User: The target is the ribosomal protein YlxQ from unclassified Candidatus Cloacimonadota: MGSEEKYSHIINLMQFARKAGKMVSGTDACLRDLRNNNLKLIIIAEDTSLKTVKRITDARNILESAVPIIRWGTQKELSSALGLPISGIFGIKDGQFAAKVLEYYSN

The starting design is a 78-residue minibinder: SRRTPEVRRELIALIRYIVRKFRRADKYDHHRALLRAAERGGNLEKIIEILLAAAKGLPPKDKREIRAVLRRLRRRLA

Computed backbone of the complex, before any changes:
């Protein structure tokens, strides 16, 4: 699958998840929902600082959470596509959206 | 890589085993999505990393065994 097609599919899924109320953005919001076991997938933009990435990965390790984390996109592209303030961390709260993102990301 | 087709076959077999053994452990529905990706020529390194994280939700003995296989497959791609 070409990278342009994969990009479009994942962006569309994230936009649909947001419209459905199934997305959160920002480090603190994602950490909160991770602690509350509300997340099915975490998407970390590839240009997110190592310090911020470590906050997420450390929390997942301490909680022994099985929630997948993927590195994909840039903060500007993802935030702009979602109509949100600049963020490097996004969470999907729905299993079907998360599974489809993982499938395209892995393809 | 010359080893990629062999790793893909073994990874597909592992994912099928996980899906069959843990029908109700698939609460994130990602095992079936990753199986489809693997069967369609998907990126094995990405699939393995996602499965390593997902294995944390399995019983301790299965977690150790499945993670050991996944790490061995990852080494063969390197």
């Amino acid at each position: 699958m070409g990278s342009e097609e994969k990009y479009s599919h994942i962006i569309n899924l994230m936009q649909f998840a947001r419209k459905a109320g199934k997305m959160v953005s920002g480090t603190d919001a994602c950490l909160r929902d991770l602690r509350n076991n509300n997340l099915k997938l975490i998407i970390i933009a590839e240009d997110t600082s190592l310090k911020t990435v470590k906050r997420i990965t450390d929390a997942r390790n301490i909680l022994e959470s099985a929630v997948p984390i993927i590195r994909w996109g840039t903060q500007k592209e993802l935030s702009s596509a979602l109509g949100l303030p600049i963020s490097g961390i996004f969470g999907i709260k729905d299993g079907q959206f998360a599974a489809k993102v993982l499938e395209y990301y892995s393809n | 890589s010359r080893r990629t087709p062999e790793v893909r076959r073994e990874l597909i077999a592992l994912i099928r085993y996980i899906v069959r053994k843990f029908r109700r452990a698939d609460k994130y529905d990602h095992h079936r999505a990753l199986l489809r990706a693997a069967e369609r020529g998907g990126n094995l390194e990405k699939i393995i990393e996602i499965l390593l994280a997902a294995a944390k939700g399995l019983p301790p003995k299965d977690k150790r065994e499945i993670r050991a296989v996944l790490r061995r497959l990852r080494r063969r791609l390197a």

Where does it sit?

Advisor: Binder helix 2 lies against target A99, L102, E103 and S106, all on one helix. Binder helix 3 shares that surface and extends to the target loop carrying A66 and P68. All structures and binding effects here are model predictions, so experiments might show something different.

User: Binder N43, in the loop between those helices, makes a backbone-to-backbone hydrogen bond with target S106. N43→S: keep or toss?

Advisor: Toss; predicted binding worsens greatly, and the candidate has no reliable placement. Serine has the same backbone groups, so the asparagine side chain may help shape the loop.

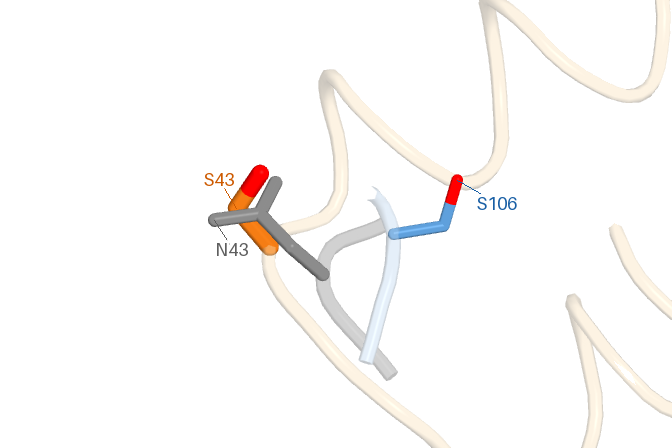
N43→S near target S106, overlaid on the parent's pose, with the old side chain gray, the new one orange and target residues blue. Each close-up shows one of several predicted models, with close polar atoms joined by dashes; the text counts only contacts that most of the models share.

User: Binder Y28 grazes target G95 and A99, and binder A37 rests on target S106. In helix 3, K46 meets target Y105 near K6, while K56 contacts target N61 and A66 near R60. Would Y28→H + A37→N + K46→D + K56→W outcompete the parent?

Advisor: No, it is predicted to lose heavily. No convincing complex emerges, and the blame cannot be assigned to any one replacement.

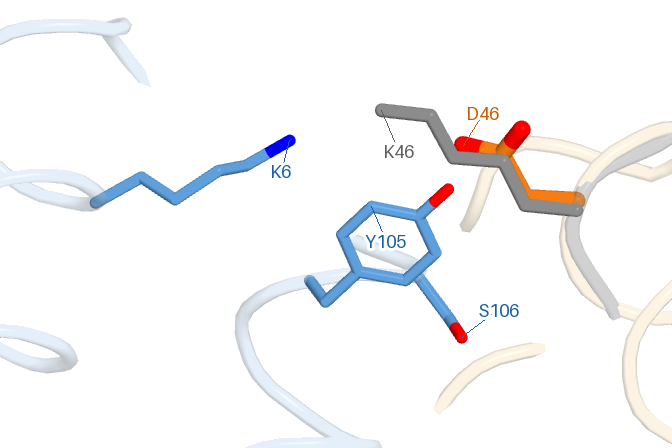
K46→D overlaid on the parent's pose, with target K6, Y105 and S106.

User: Binder loop residue G42 brushes target S106 and N107. Should G42→T be avoided?

Advisor: Yes, predicted binding drops sharply, leaving the binder's position uncertain. The turn may need a backbone shape that glycine adopts easily and branched threonine resists.

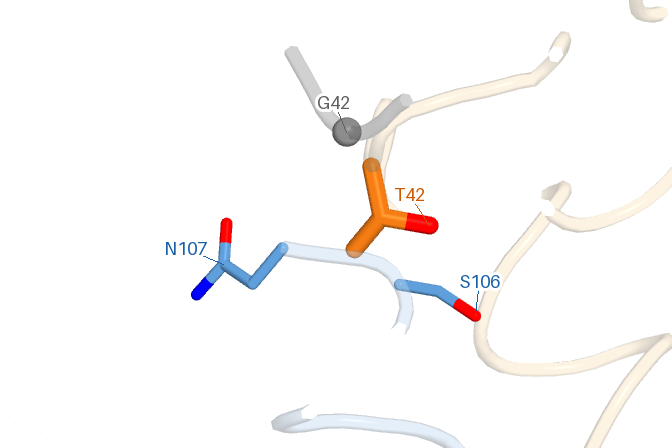
G42→T beside target S106 and N107.

User: In binder helix 3, K46 lies against target Y105, and I50 nestles among target P68, L102 and Y105. K46→Q + I50→L: keep or toss?

Advisor: Toss; computed binding is far worse, with no dependable docking. Leucine's different branching may fit this hydrophobic patch poorly, or the lysine may matter despite nearby target K6.

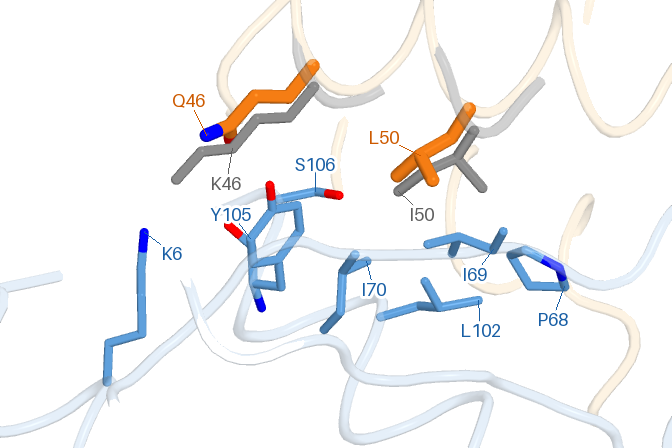
K46→Q + I50→L with target K6, P68, L102 and Y105.

User: A33, in binder helix 2, sits against target A99. Would A33→S outcompete the parent?

Advisor: No, it is expected to lose, even though serine adds a hydrogen bond to the target A99 backbone and contact with target E103. Stripping water from the hydroxyl may cost more than that bond repays.

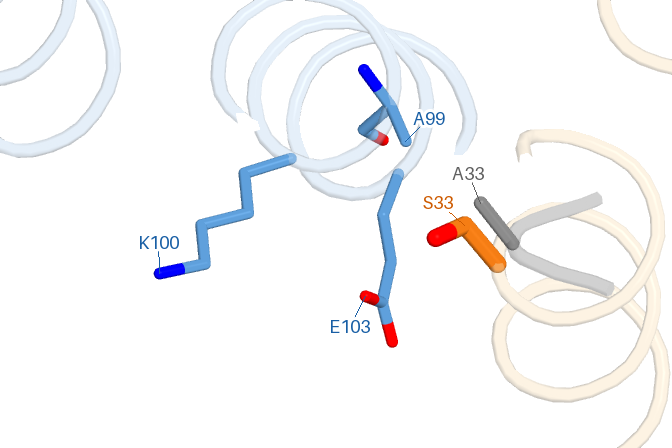
A33→S with target A99, K100 and E103.

User: Binder K56 hydrogen-bonds to target N61 and touches A66, close to the target's positive R60. Should K56→R be avoided?

Advisor: No, it boosts predicted binding, and this candidate becomes the parent. Arginine retains those neighbours and also contacts target S65, hydrogen-bonding to its backbone. Its broader tip may bridge this loop better.

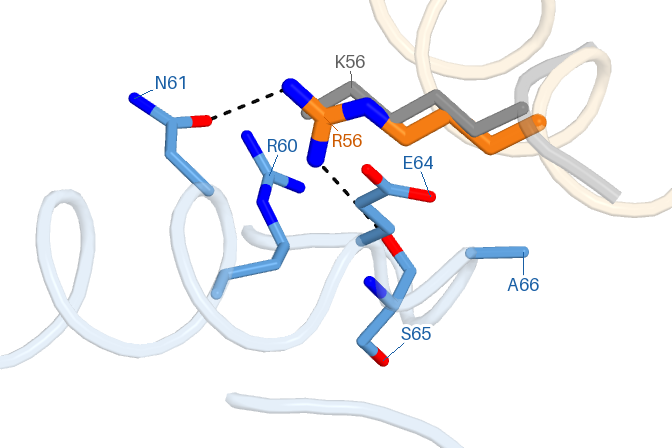
K56→R with target R60, N61, S65 and A66.

User: R3, in the binder's opening loop, has no lasting target contact. R3→E: keep or toss?

Advisor: Either. Predicted binding is essentially unaffected, and the parent stays. Glutamate finds no steady partner either, which probably explains why reversing the charge matters little.

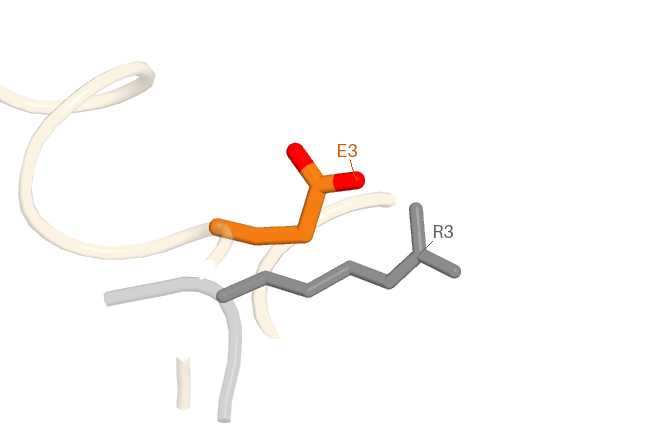
R3→E, with no target residue near enough to draw.

User: H30, in binder helix 2, hydrogen-bonds to the target K40 backbone and touches target P68, A98 and L102. Would H30→Q outcompete the parent?

Advisor: Yes, it is predicted to, and it is carried forward. Of those partners, glutamine holds only L102, while binder A33 gains contact with target E103. These contacts do not readily explain the improvement.

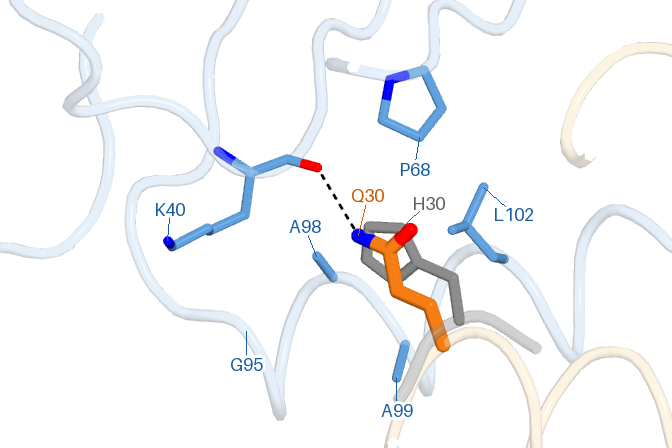
H30→Q with target K40, P68, A98 and L102.

User: G57 in binder helix 3 skims target A66, and E65 in binder helix 4 has no steady partner. Should G57→S + E65→R be avoided?

Advisor: No, modelled binding improves, so both join the parent. Neither position gains contacts, though binder Q30 reaches target P68 and binder R56 loses its bond to target N61. The benefit may be indirect, and its source is unresolved.

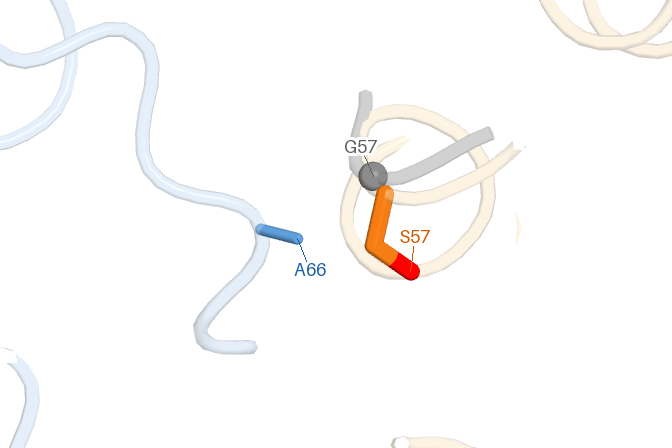
G57→S beside target A66.

User: Binder loop residue K27 touches target A66, binder R56 rests on target S65 and A66, binder S57 skims that same A66, and K61 in binder helix 4 has no stable contact. K27→F + R56→D + S57→G + K61→E: keep or toss?

Advisor: Toss; predicted binding worsens greatly. F27 spreads over target K40, A66, V67 and P68, but D56 and G57 only brush the target, and E61 stays free. Binder D26 loses its salt bridge to target K40, and helix 2 contacts shift. Aspartate near target E64 may be repelled, though no replacement is tested separately.

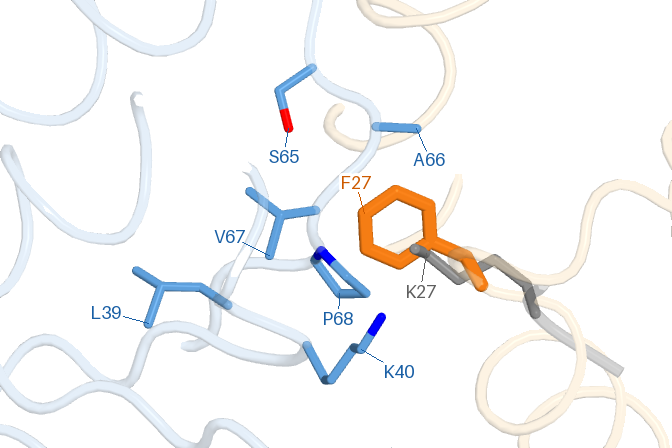
K27→F with target K40, A66, V67 and P68.

User: Binder K27 again starts on target A66. D29 in helix 2 grazes target G95, Q96 and A99. In helix 3, A53 lightly meets target R60 and S65 through P68, and binder A54 skims target A66. Would K27→Y + D29→P + A53→S + A54→L outcompete the parent?

Advisor: Yes, it is expected to win, and it becomes the parent. Y27 covers target K40, A66, V67 and P68, while P29 settles on target G95 and Q96. S53 hydrogen-bonds to target R60, and both S53 and L54 press against target P68. Binder R56 regains its bond to target N61.

Together, fuller packing around the target loop and a proline suited to the start of a helix may outweigh the losses, which include binder D26's salt bridge.

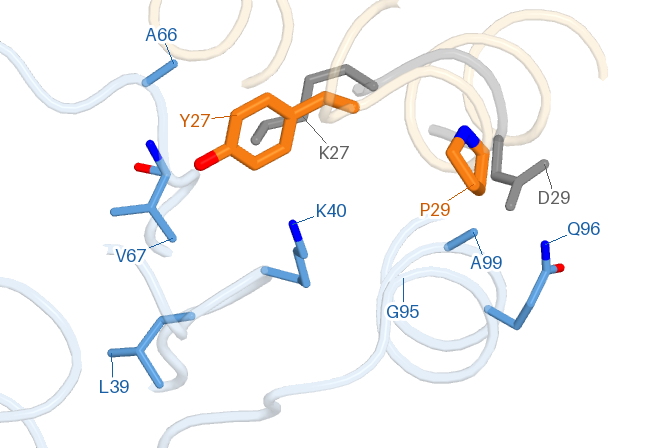
K27→Y + D29→P with target K40, A66, V67, G95 and Q96.

User: Binder Q30 now bonds to the target K40 backbone and touches target A98 and L102. Binder G42 still brushes target S106 and N107. Should Q30→K + G42→S be avoided?

Advisor: Yes, computed binding drops steeply, with no trustworthy bound arrangement. Losing glycine could again strain the turn, although a positive charge near target K40 could also hurt.

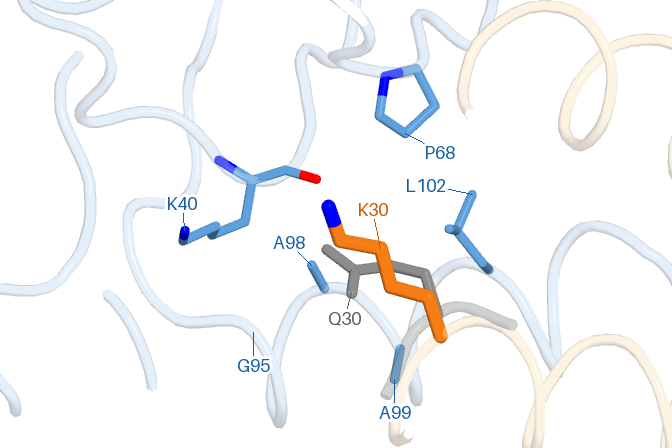
Q30→K overlaid on the parent's pose, with target K40, A98 and L102.

User: Binder Y27 covers target K40 and A66 through P68, and binder Q30 has the contacts just described. Y27→W + Q30→L: keep or toss?

Advisor: Either. Predicted binding is about the same, so the parent stays. Tryptophan covers the same residues as tyrosine. Leucine gives up the hydrogen bond and touches target P68, G95, A99 and L102, while binder P29 loses target G95. Hydrophobic packing may compensate for the missing bond.

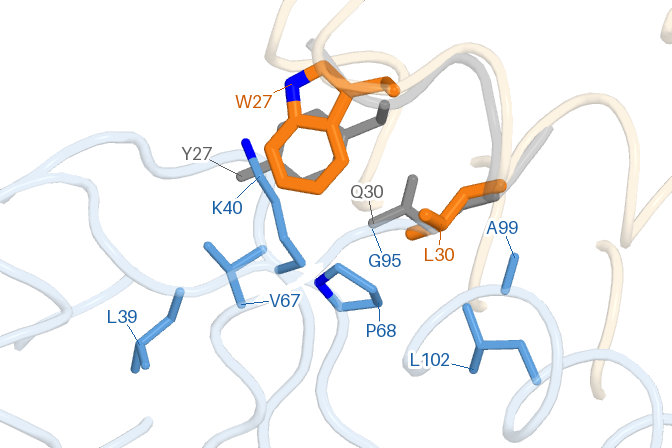
Y27→W + Q30→L with target K40, P68, G95, A99 and L102.

User: Binder Q30 contacts target K40, A98 and L102, and binder A33 meets target A99. Binder R40 forms a salt bridge with target E103, and binder R56 engages target N61, S65 and A66. Would Q30→E + A33→L + R40→M + R56→L outcompete the parent?

Advisor: No, it is predicted to lose badly and cannot be placed with confidence. Crowding at position 33 and the removal of polar interactions are plausible causes, but they cannot be separated.

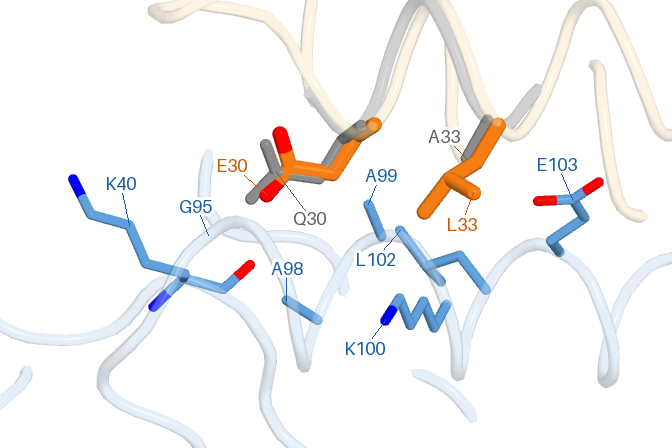
Q30→E + A33→L overlaid on the parent's pose, with target K40, A99, L102 and E103.

User: Binder R56 bonds to target N61 and the S65 backbone, and leans on target A66 near R60. Should R56→S be avoided?

Advisor: Not necessarily; it is predicted to be neutral, and the parent keeps arginine. Serine retains only target A66. Relief of repulsion from target R60 may offset the lost bonds, or the added packing nearby may make them dispensable.

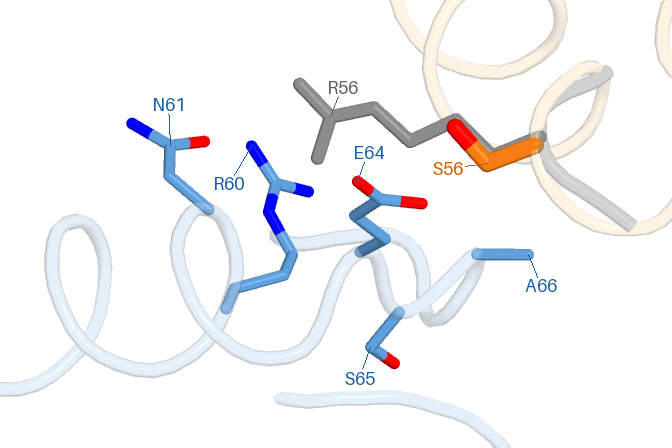
R56→S with target R60, N61, S65 and A66.

User: Binder P29 rests on target G95 and Q96. P29→K: keep or toss?

Advisor: Either. Modelled binding hardly changes, and the parent stays. Lysine holds target Q96 but not G95, and binder Q30 loses target A98. Proline itself therefore seems unnecessary here.

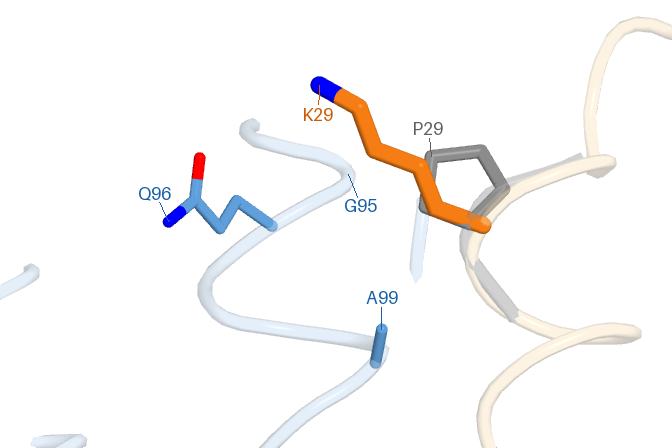
P29→K with target G95, Q96 and A99.

User: In binder helix 2, L34 just reaches target S106, and R40 pairs with target E103. Would L34→I + R40→K outcompete the parent?

Advisor: Plausibly not; they look evenly matched in the predictions, so the parent stands. Lysine preserves the salt bridge, suggesting that either positive side chain serves, and isoleucine only grazes target L102 and S106. Binder Y27 gains a hydrogen bond to the target L39 backbone, while binder I50 loses target P68.

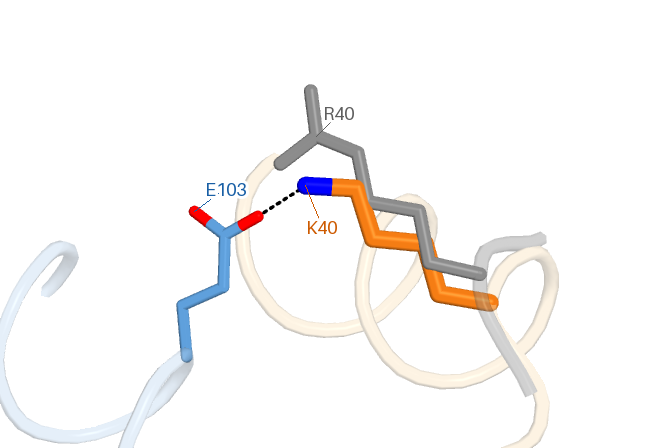
R40→K with target E103.

User: Which design comes out best overall?

Advisor: The one carrying K27→Y + D29→P + H30→Q + A53→S + A54→L + K56→R + G57→S + E65→R. Its predicted binding is far better than the starting design's, and its interface is modelled with confidence.

Its sequence is: SRRTPEVRRELIALIRYIVRKFRRADYYPQHRALLRAAERGGNLEKIIEILLSLARSLPPKDKRRIRAVLRRLRRRLA

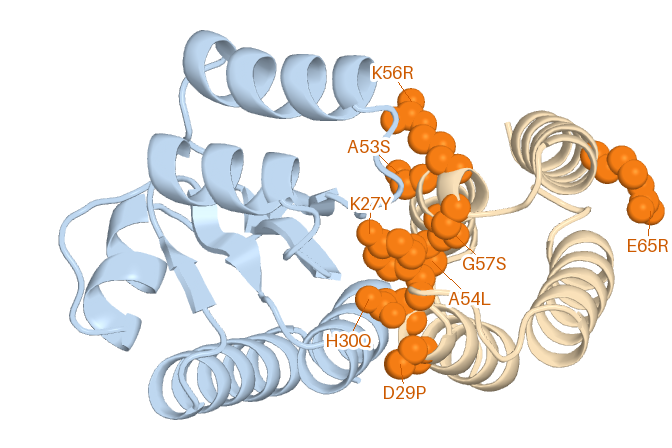
The final complex, with the target pale blue, the binder pale orange and side chains that differ from the start as orange spheres.

User: What does this target want from a binder?

Advisor: The predictions favor nonpolar coverage of target A66 through P68, L102 and Y105, supplied by an aromatic residue at binder position 27 together with I50 and L54. An aromatic at 27 does not guarantee a gain, however. At binder position 30, glutamine beats histidine, and leucine is tolerated alongside W27.

Around that core, they favor positive side chains at binder positions 36 and 40 facing target E103, and polar ones at 53 and 56 facing target R60 and N61. Arginine beats lysine at 56, though serine suffices in the final design. Binder positions 3 and 29 look permissive.

The predictions also favor keeping binder A33 small and nonpolar, and leaving G42 and N43 intact. Charged residues at 30, aspartate or bulky hydrophobics at 56, and changes at 46 or 50 deserve caution, although they appear only in candidates with several replacements.